# Design review: an antibody Fv against chorismate mutase

The starting design is an antibody Fv that sits across a helix and the following loop of chorismate mutase from the Nitrospinae/Tectomicrobia group. All structures and binding effects described here are computed, and none has been measured.

Target sequence: MTDGLAALRRRIEECDAEIVRWVNARLKVCQEVGRVKNERGMAVRAPEREREVIAKALRLSQGPCSPEVLEKLFRLLIDAAIALEEGEQPPRRGKRA

Starting design: VH: QVQLVQSGAEVKKPGSSVKVSCKASGGSIINYIVSWVRQAPGQGLEYLGWIYPKFDFPKYNEKFKGRVTITADKSTSTAYMELSSLRSEDTAVYYCARDQIISGGVGNAMGYWGQGTMVTVSS VL: DVVMTQSPLSLPVTLGQPASISCRSSQSVVGFFGLNLFYWFQQRPGQSPRRLIYKISNRDSGVPDRFSGSGSGTDFTLKISRVEAEDVGVYYCMQLTADIDTFGQGTKLEIK

Here is the predicted structure of the unmutated complex.
């Protein structure tokens, strides 16, 4: 006999799996972006684009997540993406590994 | 309860500019999308663009590229829409609208509307 | 660019009878998993627009239960089970995207 709390927890776990999947899918695209930026000599940081990403996420939100929480979440994702994009830049003279 | 109060009606000549204001009272615009919509006489609603005031980040309908400027003054909780190089077909009522948080935390599109500002463009 | 097409554009209805308004989007509203970025607005004569339905089928506060929204993909419907005199006005569908919002042409509901 399935109790209601156990069923709700399984629904949460399904959500968690999708969150993990899409976070990693997004970051894989960011690695490709980093390679393109390197090929074109573009800076990794794009503050106007970063603001745009957050503002668009706020437009798309259906709740119940607050704007404050969503902004913080996307700041974390953007910072992770920047780190990956920076890793796609050529190493400096004296390359390691 | 949020109220959006817009500036008064304007009569303009072709080629000039108009700047419409939208002041919030009973609430704030800083953390909410503010949209601008217009309606020509006897016509439907047409979306002009939006701003997220916290980031000073506007976005425009490409149809109006280069003619529309949307800004906000956070200290007065007032949004502005400026339309330049006016033509007779820009004659319309211009509305501002702010997003609204609904029960269950759904932050969503144009829950509060201003009263509208009639802009008439004639020679 | 998203194009929203409403049908009919003019809708004369007898008081107490049902009314139905269709809206078709040129792009799927829910092609982004779980996002239901579709709305209905009502504009009574001489008034600013008012949001009526959000997220396809959810009535806004103060909207009578005779109004219902439905649809998926690209095809959406607003129904009024029994039209009342206060329902006279123009009804707009709208799709919200990450870039801009797009309205349908409007459907003018009149009592005949």
């Amino acid at each position: 006999m399935t109790d209601g709390l156990a069923a709700l927890r399984r629904r949460i776990e399904e959500c968690d799996a999708e969150i993990v999947r899409w976070v990693n899918a997004r970051l894989k695209v960011c690695q490709e972006v980093g390679r393109v930026k390197n090929e074109r000599g573009m800076a990794v940081r794009a503050p106007e684009r970063e603001r745009e990403v957050i503002a668009k996420a706020l437009r798309l939100s259906q709740g119940p997540c607050s704007p404050e929480v969503l902004e913080k979440l996307f700041r974390l994702l953007i910072d992770a993406a920047i780190a990956l994009e920076e890793g796609e830049q050529p190493p400096r003279r004296g390359k390691r590994a | 309860q949020v109220q959006l109060v817009q500036s008064g009606a304007e009569v303009k000549k072709p080629g000039s500019s108009v700047k419409v204001s939208c002041k919030a009272s009973g609430g704030s615009i800083i953390n909410y999308i503010v949209s601008w919509v217009r309606q020509a006489p006897g016509q439907g609603l047409e979306y002009l663009g939006w701003i997220y005031p916290k980031f000073d980040f506007p976005k425009y309908n490409e149809k109006f590229k280069g003619r529309v400027t949307i800004t906000a003054d956070k200290s007065t909780s007032t949004a502005y829409m400026e339309l330049s190089s006016l033509r007779s077909e820009d004659t319309a009522v211009y509305y501002c609208a702010r997003d609204q948080i609904i029960s269950g935390g759904v932050g969503n599109a144009m829950g509060y509307w201003g009263q509208g500002t009639m802009v008439t463009v004639s020679s | 660019d998203v194009v929203m097409t409403q049908s009919p554009l003019s809708l004369p209805v007898t008081l107490g009878q049902p009314a139905s308004i269709s809206c078709r989007s040129s792009q799927s509203v829910v092609g982004f998993f779980g996002l239901n970025l579709f709305y209905w607005f009502q504009q009574r004569p001489g008034q600013s627009p008012r949001r009526l339905i959000y997220k396809i089928s959810n009535r806004d506060s103060g909207v009578p239960d005779r109004f219902s929204g439905s649809g998926s993909g690209t095809d959406f419907t607003l129904k009024i089970s029994r039209v009342e005199a206060e329902d006279v006005g123009v009804y707009y569908c709208m799709q919200l995207t990450a870039d801009i919002d797009t309205f349908g042409q409007g459907t003018k509901l009149e009592i005949k």

Numbering is sequential along each chain and follows no antibody scheme. Binder residues carry the prefix VH or VL, and all others belong to the target.

In CDR-H2, the aromatic residues VH W50, VH Y52, VH F55 and VH F57 cover the target helix from R51 to R59, while VH K54 forms a salt bridge with E71. Both chains meet around R59, which pairs with VL D101, and VL D99 pairs with nearby K56. In the target loop, Q62 rests against VL L37 and VL K55.

Each design is compared with the template, meaning the best design so far.

## The CDR3 margins near P67 and R59

Design 1, I to Q at VH position 101, appears inconsequential for predicted binding. The isoleucine only grazes target P67 and the glutamine finds no lasting contact, so little seems to depend on this side chain. The starting design remains the template.

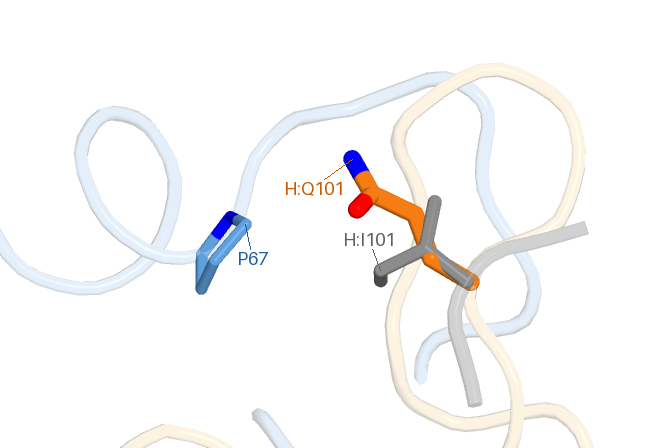
I to Q at VH position 101 beside target P67, with the old side chain in gray, the new one in orange and target residues in blue. Throughout, dashed lines are the polar contacts of just the one model drawn; the description keeps to bonds found in a majority of the models.

Design 2 tests I to R at VL position 100. The predicted verdict is neutral. The isoleucine makes only slight contact with target R59. The arginine hydrogen-bonds to R59 through its own backbone, but VH Y47 loses its hydrogen bond to the same residue. The two changes may cancel, and the mutation is not kept.

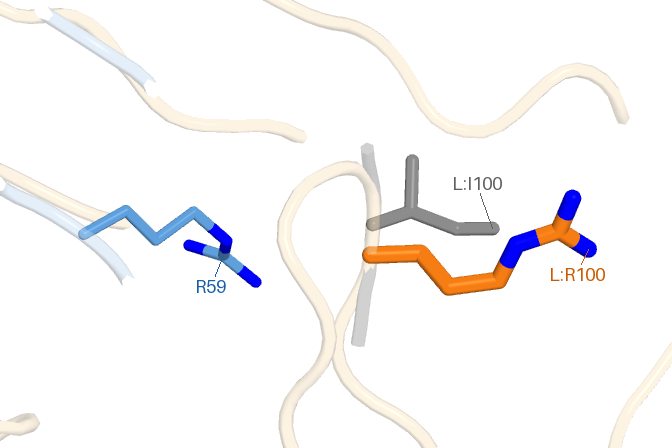
I to R at VL position 100, with target R59.

## The helix face under CDR-H2 and CDR-L3

Design 3 combines Y to F at VH position 52 with A to D at VL position 98. Relative to the template, the pair is predicted to strongly disfavor complex formation, and is dropped. In the template, VH Y52 lies against target A55 and L58, while VL A98 touches K56 and L60 and makes a backbone hydrogen bond to R59. The variant cannot be placed reliably on the target. The missing hydroxyl, a new charge beside hydrophobic L60, or both could be responsible.

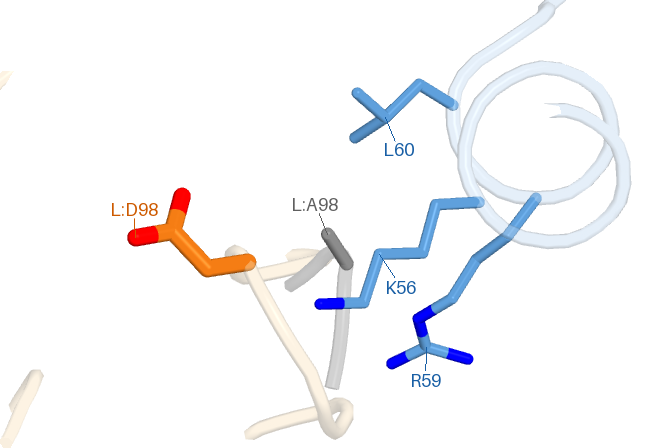
A to D at VL position 98, with target K56, R59 and L60.

Bearing F to Y at VH position 57 and G to S at VH position 105, design 4 is expected to bind less strongly. The phenylalanine rests on target E52 and A55, and the glycine skims G63, P64 and C65. Each mutation adds a hydroxyl that needs room and a polar partner, but without a dependable model of the complex the cause stays open. Neither is retained.

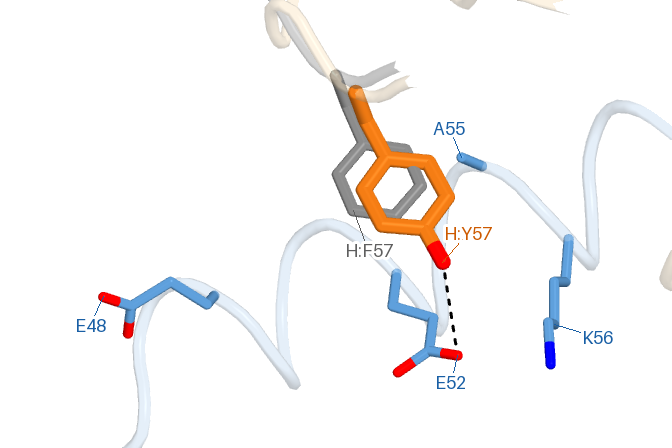
F to Y at VH position 57, with target E48, E52, A55 and K56.

Design 5, with L to E at VL position 96 and T to R at VL position 97, appears highly detrimental to predicted binding. The leucine sits against target R59 and L60, and the threonine backbone hydrogen-bonds to R59. Two new charges may upset this close fit, although the variant's placement is too uncertain to show how. The template stands.

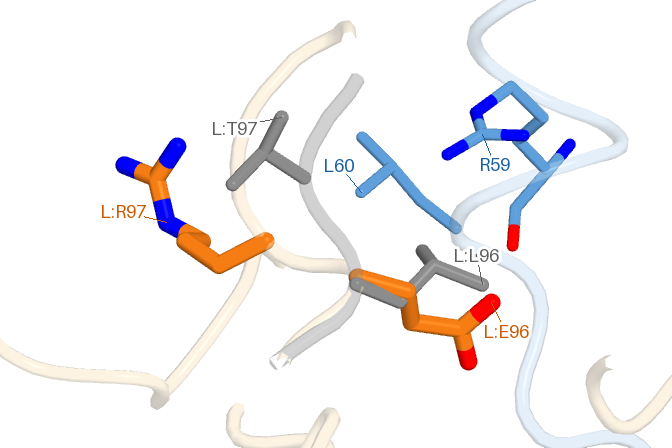
L to E at VL position 96 and T to R at VL position 97, laid onto the template's pose, with target R59 and L60.

Design 6 tests L to W at VL position 96 alone. The computed verdict is a loss. No trustworthy bound arrangement emerges, but a broad, rigid indole plausibly fits poorly where leucine meets target R59 and L60. The template is unchanged.

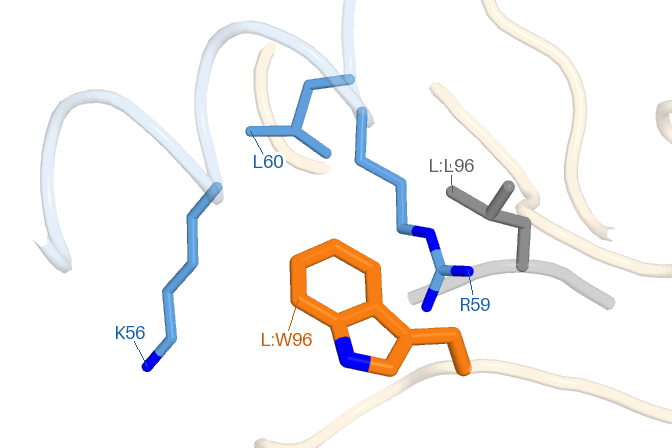
L to W at VL position 96, with target K56, R59 and L60.

In design 7, A to Y at VL position 98 seems to leave modelled complex formation about where the template has it. Tyrosine keeps the alanine's contacts with target K56 and L60 but gives up the backbone hydrogen bond to R59. The site apparently has room for a ring without profiting from it, and the alanine stays.

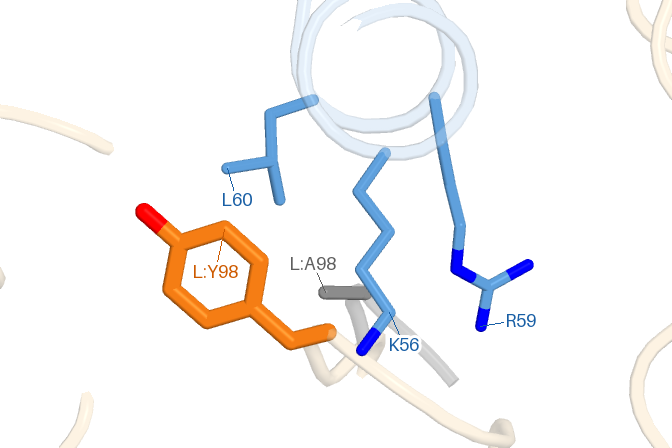
A to Y at VL position 98, with target K56, R59 and L60.

## CDR-H1 beside R59

Bearing I to P at VH position 33, design 8 is predicted to bind more strongly and becomes the template. Both side chains lie against target R59, and the differences arise elsewhere. VH W50 gains contact with K56, and VH F55 with A55 and L58. Meanwhile VH K59 loses its salt bridge to E52, and VL A98 loses its contact with K56 and its hydrogen bond to R59. Compact, rigid proline may let the CDR-H2 aromatics settle onto the helix well enough to outweigh those losses.

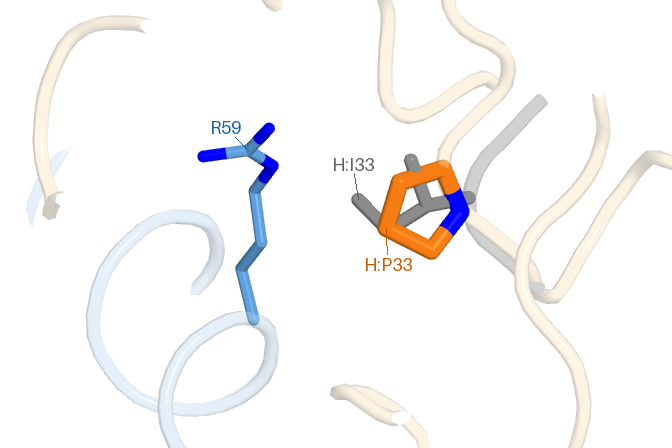
I to P at VH position 33, with target R59.

## CDR-H3 and the loop from S61 to P64

Design 9, with S to N at VH position 103 and F to K at VL position 32, appears beneficial to predicted binding. The serine only brushes target Q62, G63 and P64, whereas the longer asparagine settles against P64. On VL, the phenylalanine touches target W22 in this template, and the lysine has no stable partner. The P64 contact is a plausible source of the gain, but neither mutation is tested alone. Both enter the template.

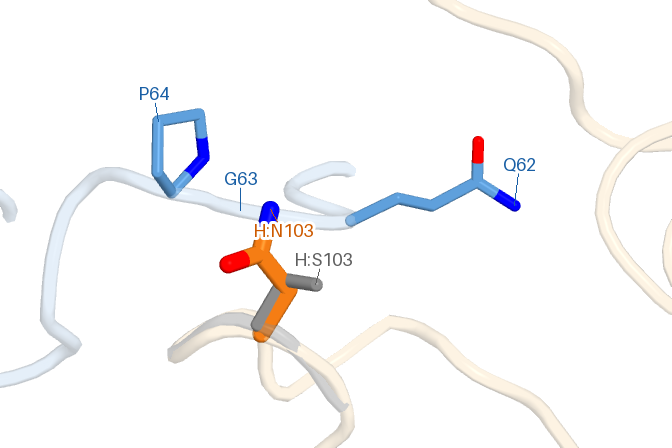
S to N at VH position 103, with target Q62, G63 and P64.

Design 10 tests N to D at VH position 108. The predicted verdict is a large loss. The asparagine lies against target Q62, while the aspartate holds no steady contact, and VH N103 also comes away from P64. Since the two side chains are nearly the same size, the likely problem is the added charge or the lost hydrogen-bond donor, which may shift CDR-H3. The asparagine stays.

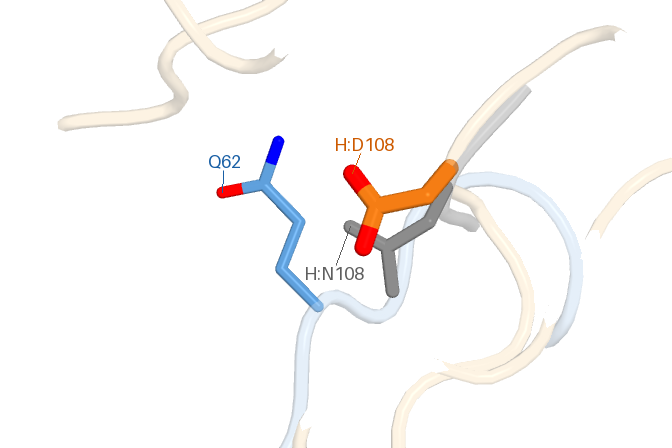
N to D at VH position 108, with target Q62.

## CDR-L3 at the end of the helix

Relative to the template, L to R at VL position 96 seems to favor modelled complex formation, so design 11 takes over as template. Arginine preserves the leucine's packing against target R59 and adds a hydrogen bond to its backbone. VH V106 also gains contact with L58. The mutation brings two positive charges close together, but VL D101 may temper the repulsion, and a long, flexible donor suits the exposed carbonyls typical of a helix end.

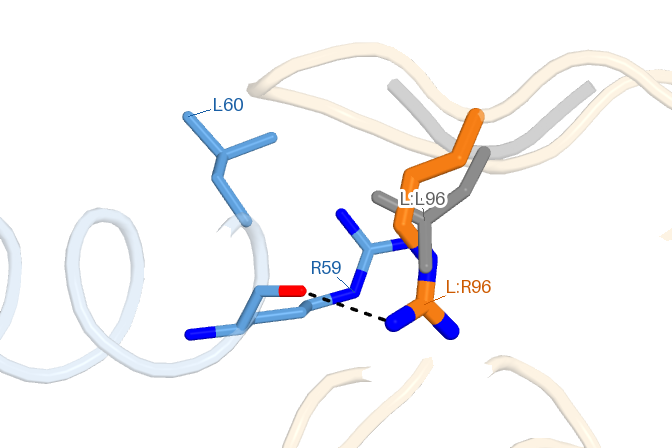
L to R at VL position 96, with target R59 and L60.

Bearing L to I at VL position 35 and R to E at VL position 96, design 12 is expected to bind less strongly, and is set aside. Leucine and isoleucine alike only graze target L60. Glutamate still lies against R59 and even forms a salt bridge with it, but cannot donate the arginine's hydrogen bond to the backbone. That bond may matter more than charge pairing here, though an effect from VL I35 cannot be excluded.

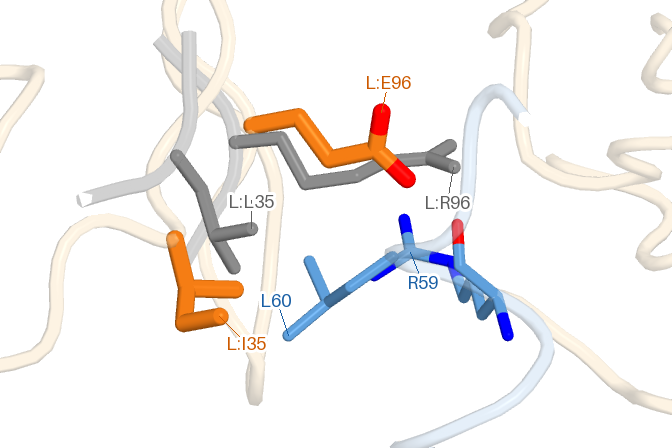
R to E at VL position 96 and L to I at VL position 35, with target R59 and L60.

## Aromatic and charged contacts along the helix

Design 13, Y to D at VH position 52, appears severely detrimental to predicted binding. Tyrosine covers target A55 and L58, whereas aspartate hardly reaches A55. VH P33 also loses contact with R59, and VH F55 loses the backbone hydrogen bond it makes to R51 in this template. A short, charged group is probably a poor cover for this hydrophobic patch, and the tyrosine stays.

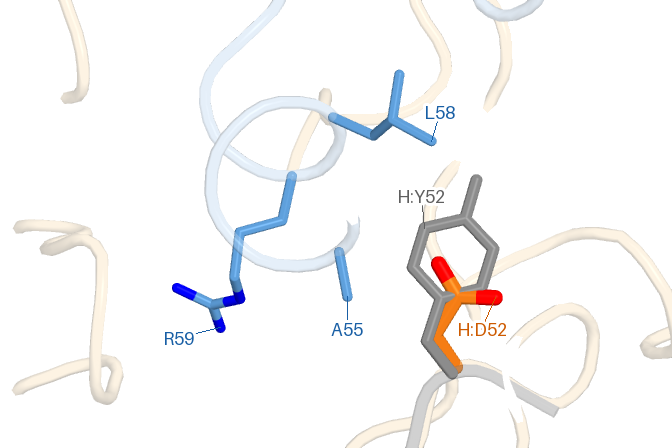
Y to D at VH position 52, with target A55, L58 and R59.

Design 14 tests F to H at VH position 57 with D to Q at VH position 99. The computed verdict is a large loss. Histidine keeps the phenylalanine's contact with target E52 but not with A55. VH F55 now leans on R51, giving up its hydrogen bond there and its packing against A55 and L58.

Several new contacts fail to compensate. VH Q99 hydrogen-bonds to the L58 backbone, where the aspartate merely brushes R59, while VH K59 pairs with E52 and VL F33 meets W22. Poorer hydrophobic coverage of the helix is a likely cause, though the two mutations cannot be separated. Neither is kept.

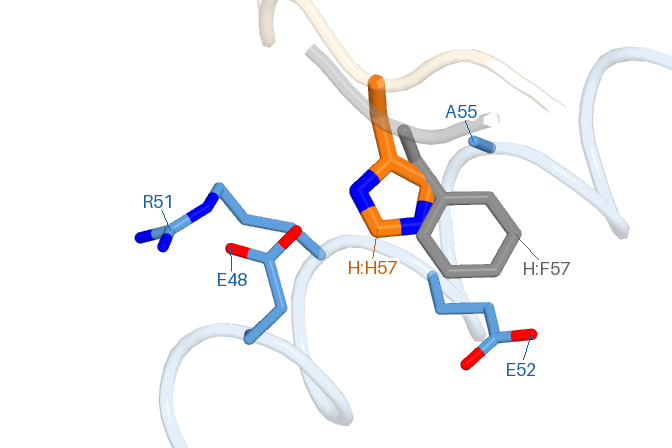
F to H at VH position 57, with target E48, R51, E52 and A55.

Design 15 combines R to H at VL position 96 with D to S at VL position 99. Relative to the template, the pair is predicted to disfavor complex formation, and is not adopted. Histidine retains both the packing against target R59 and the hydrogen bond to its backbone. Serine forfeits the aspartate's salt bridge with K56 and only skims R59, and VH F55 loses its hydrogen bond to R51. The missing salt bridge is a reasonable suspect, but the histidine may share the cost.

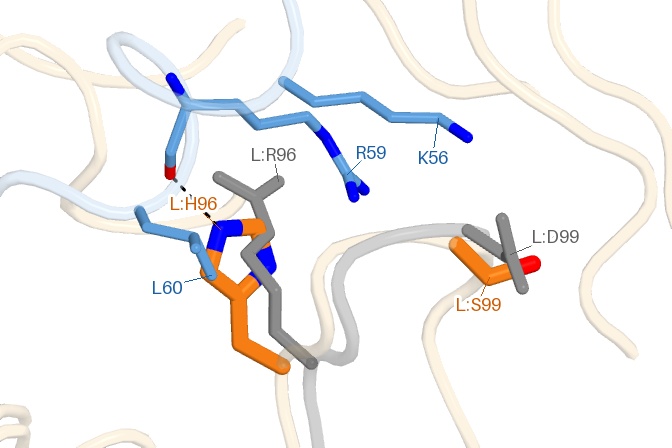
R to H at VL position 96 and D to S at VL position 99, with target K56, R59 and L60.

## The interface as a whole

Design 11 is the best overall and is predicted to bind far better than the start. It carries I to P at VH position 33, S to N at VH position 103, F to K at VL position 32 and L to R at VL position 96, and its interface is modelled with confidence.

Final design: VH: QVQLVQSGAEVKKPGSSVKVSCKASGGSIINYPVSWVRQAPGQGLEYLGWIYPKFDFPKYNEKFKGRVTITADKSTSTAYMELSSLRSEDTAVYYCARDQIINGGVGNAMGYWGQGTMVTVSS VL: DVVMTQSPLSLPVTLGQPASISCRSSQSVVGKFGLNLFYWFQQRPGQSPRRLIYKISNRDSGVPDRFSGSGSGTDFTLKISRVEAEDVGVYYCMQRTADIDTFGQGTKLEIK

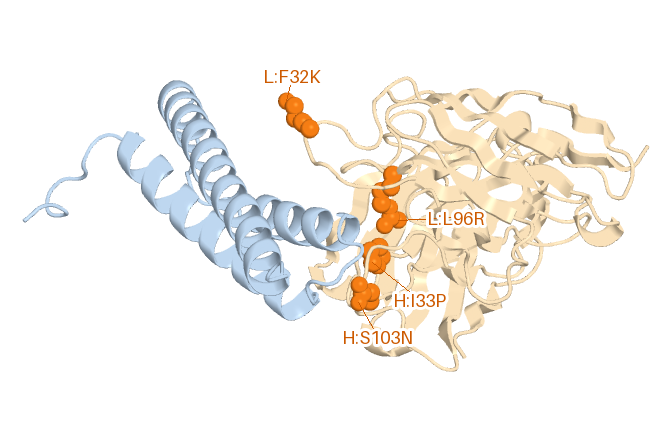
The whole final complex, with the target in pale blue, the binder in pale orange and side chains that differ from the start as orange spheres.

Along the helix, the predictions favor aromatic cover for target A55 and L58, supplied by VH W50, VH Y52, VH F55 and VH F57, with proline nearby at VH position 33. At target R59 they favor a long hydrogen-bond donor, VL R96, that reaches the backbone. Salt bridges join VL D101 to R59, VL D99 to K56 and VH K54 to E71, although none is tested in isolation. Along the loop, the preferred side chains are neutral amides: VH N108 against Q62 and, less certainly, VH N103 against P64.

VH position 101 and VL positions 98 and 100 each tolerate the single mutation tried, without benefit. The predictions argue against aspartate at VH position 52 or 108 and tryptophan at VL position 96. On the evidence of paired mutations, they also discourage glutamate at VL position 96 and any trade of hydrophobic packing on the helix for extra polar contacts.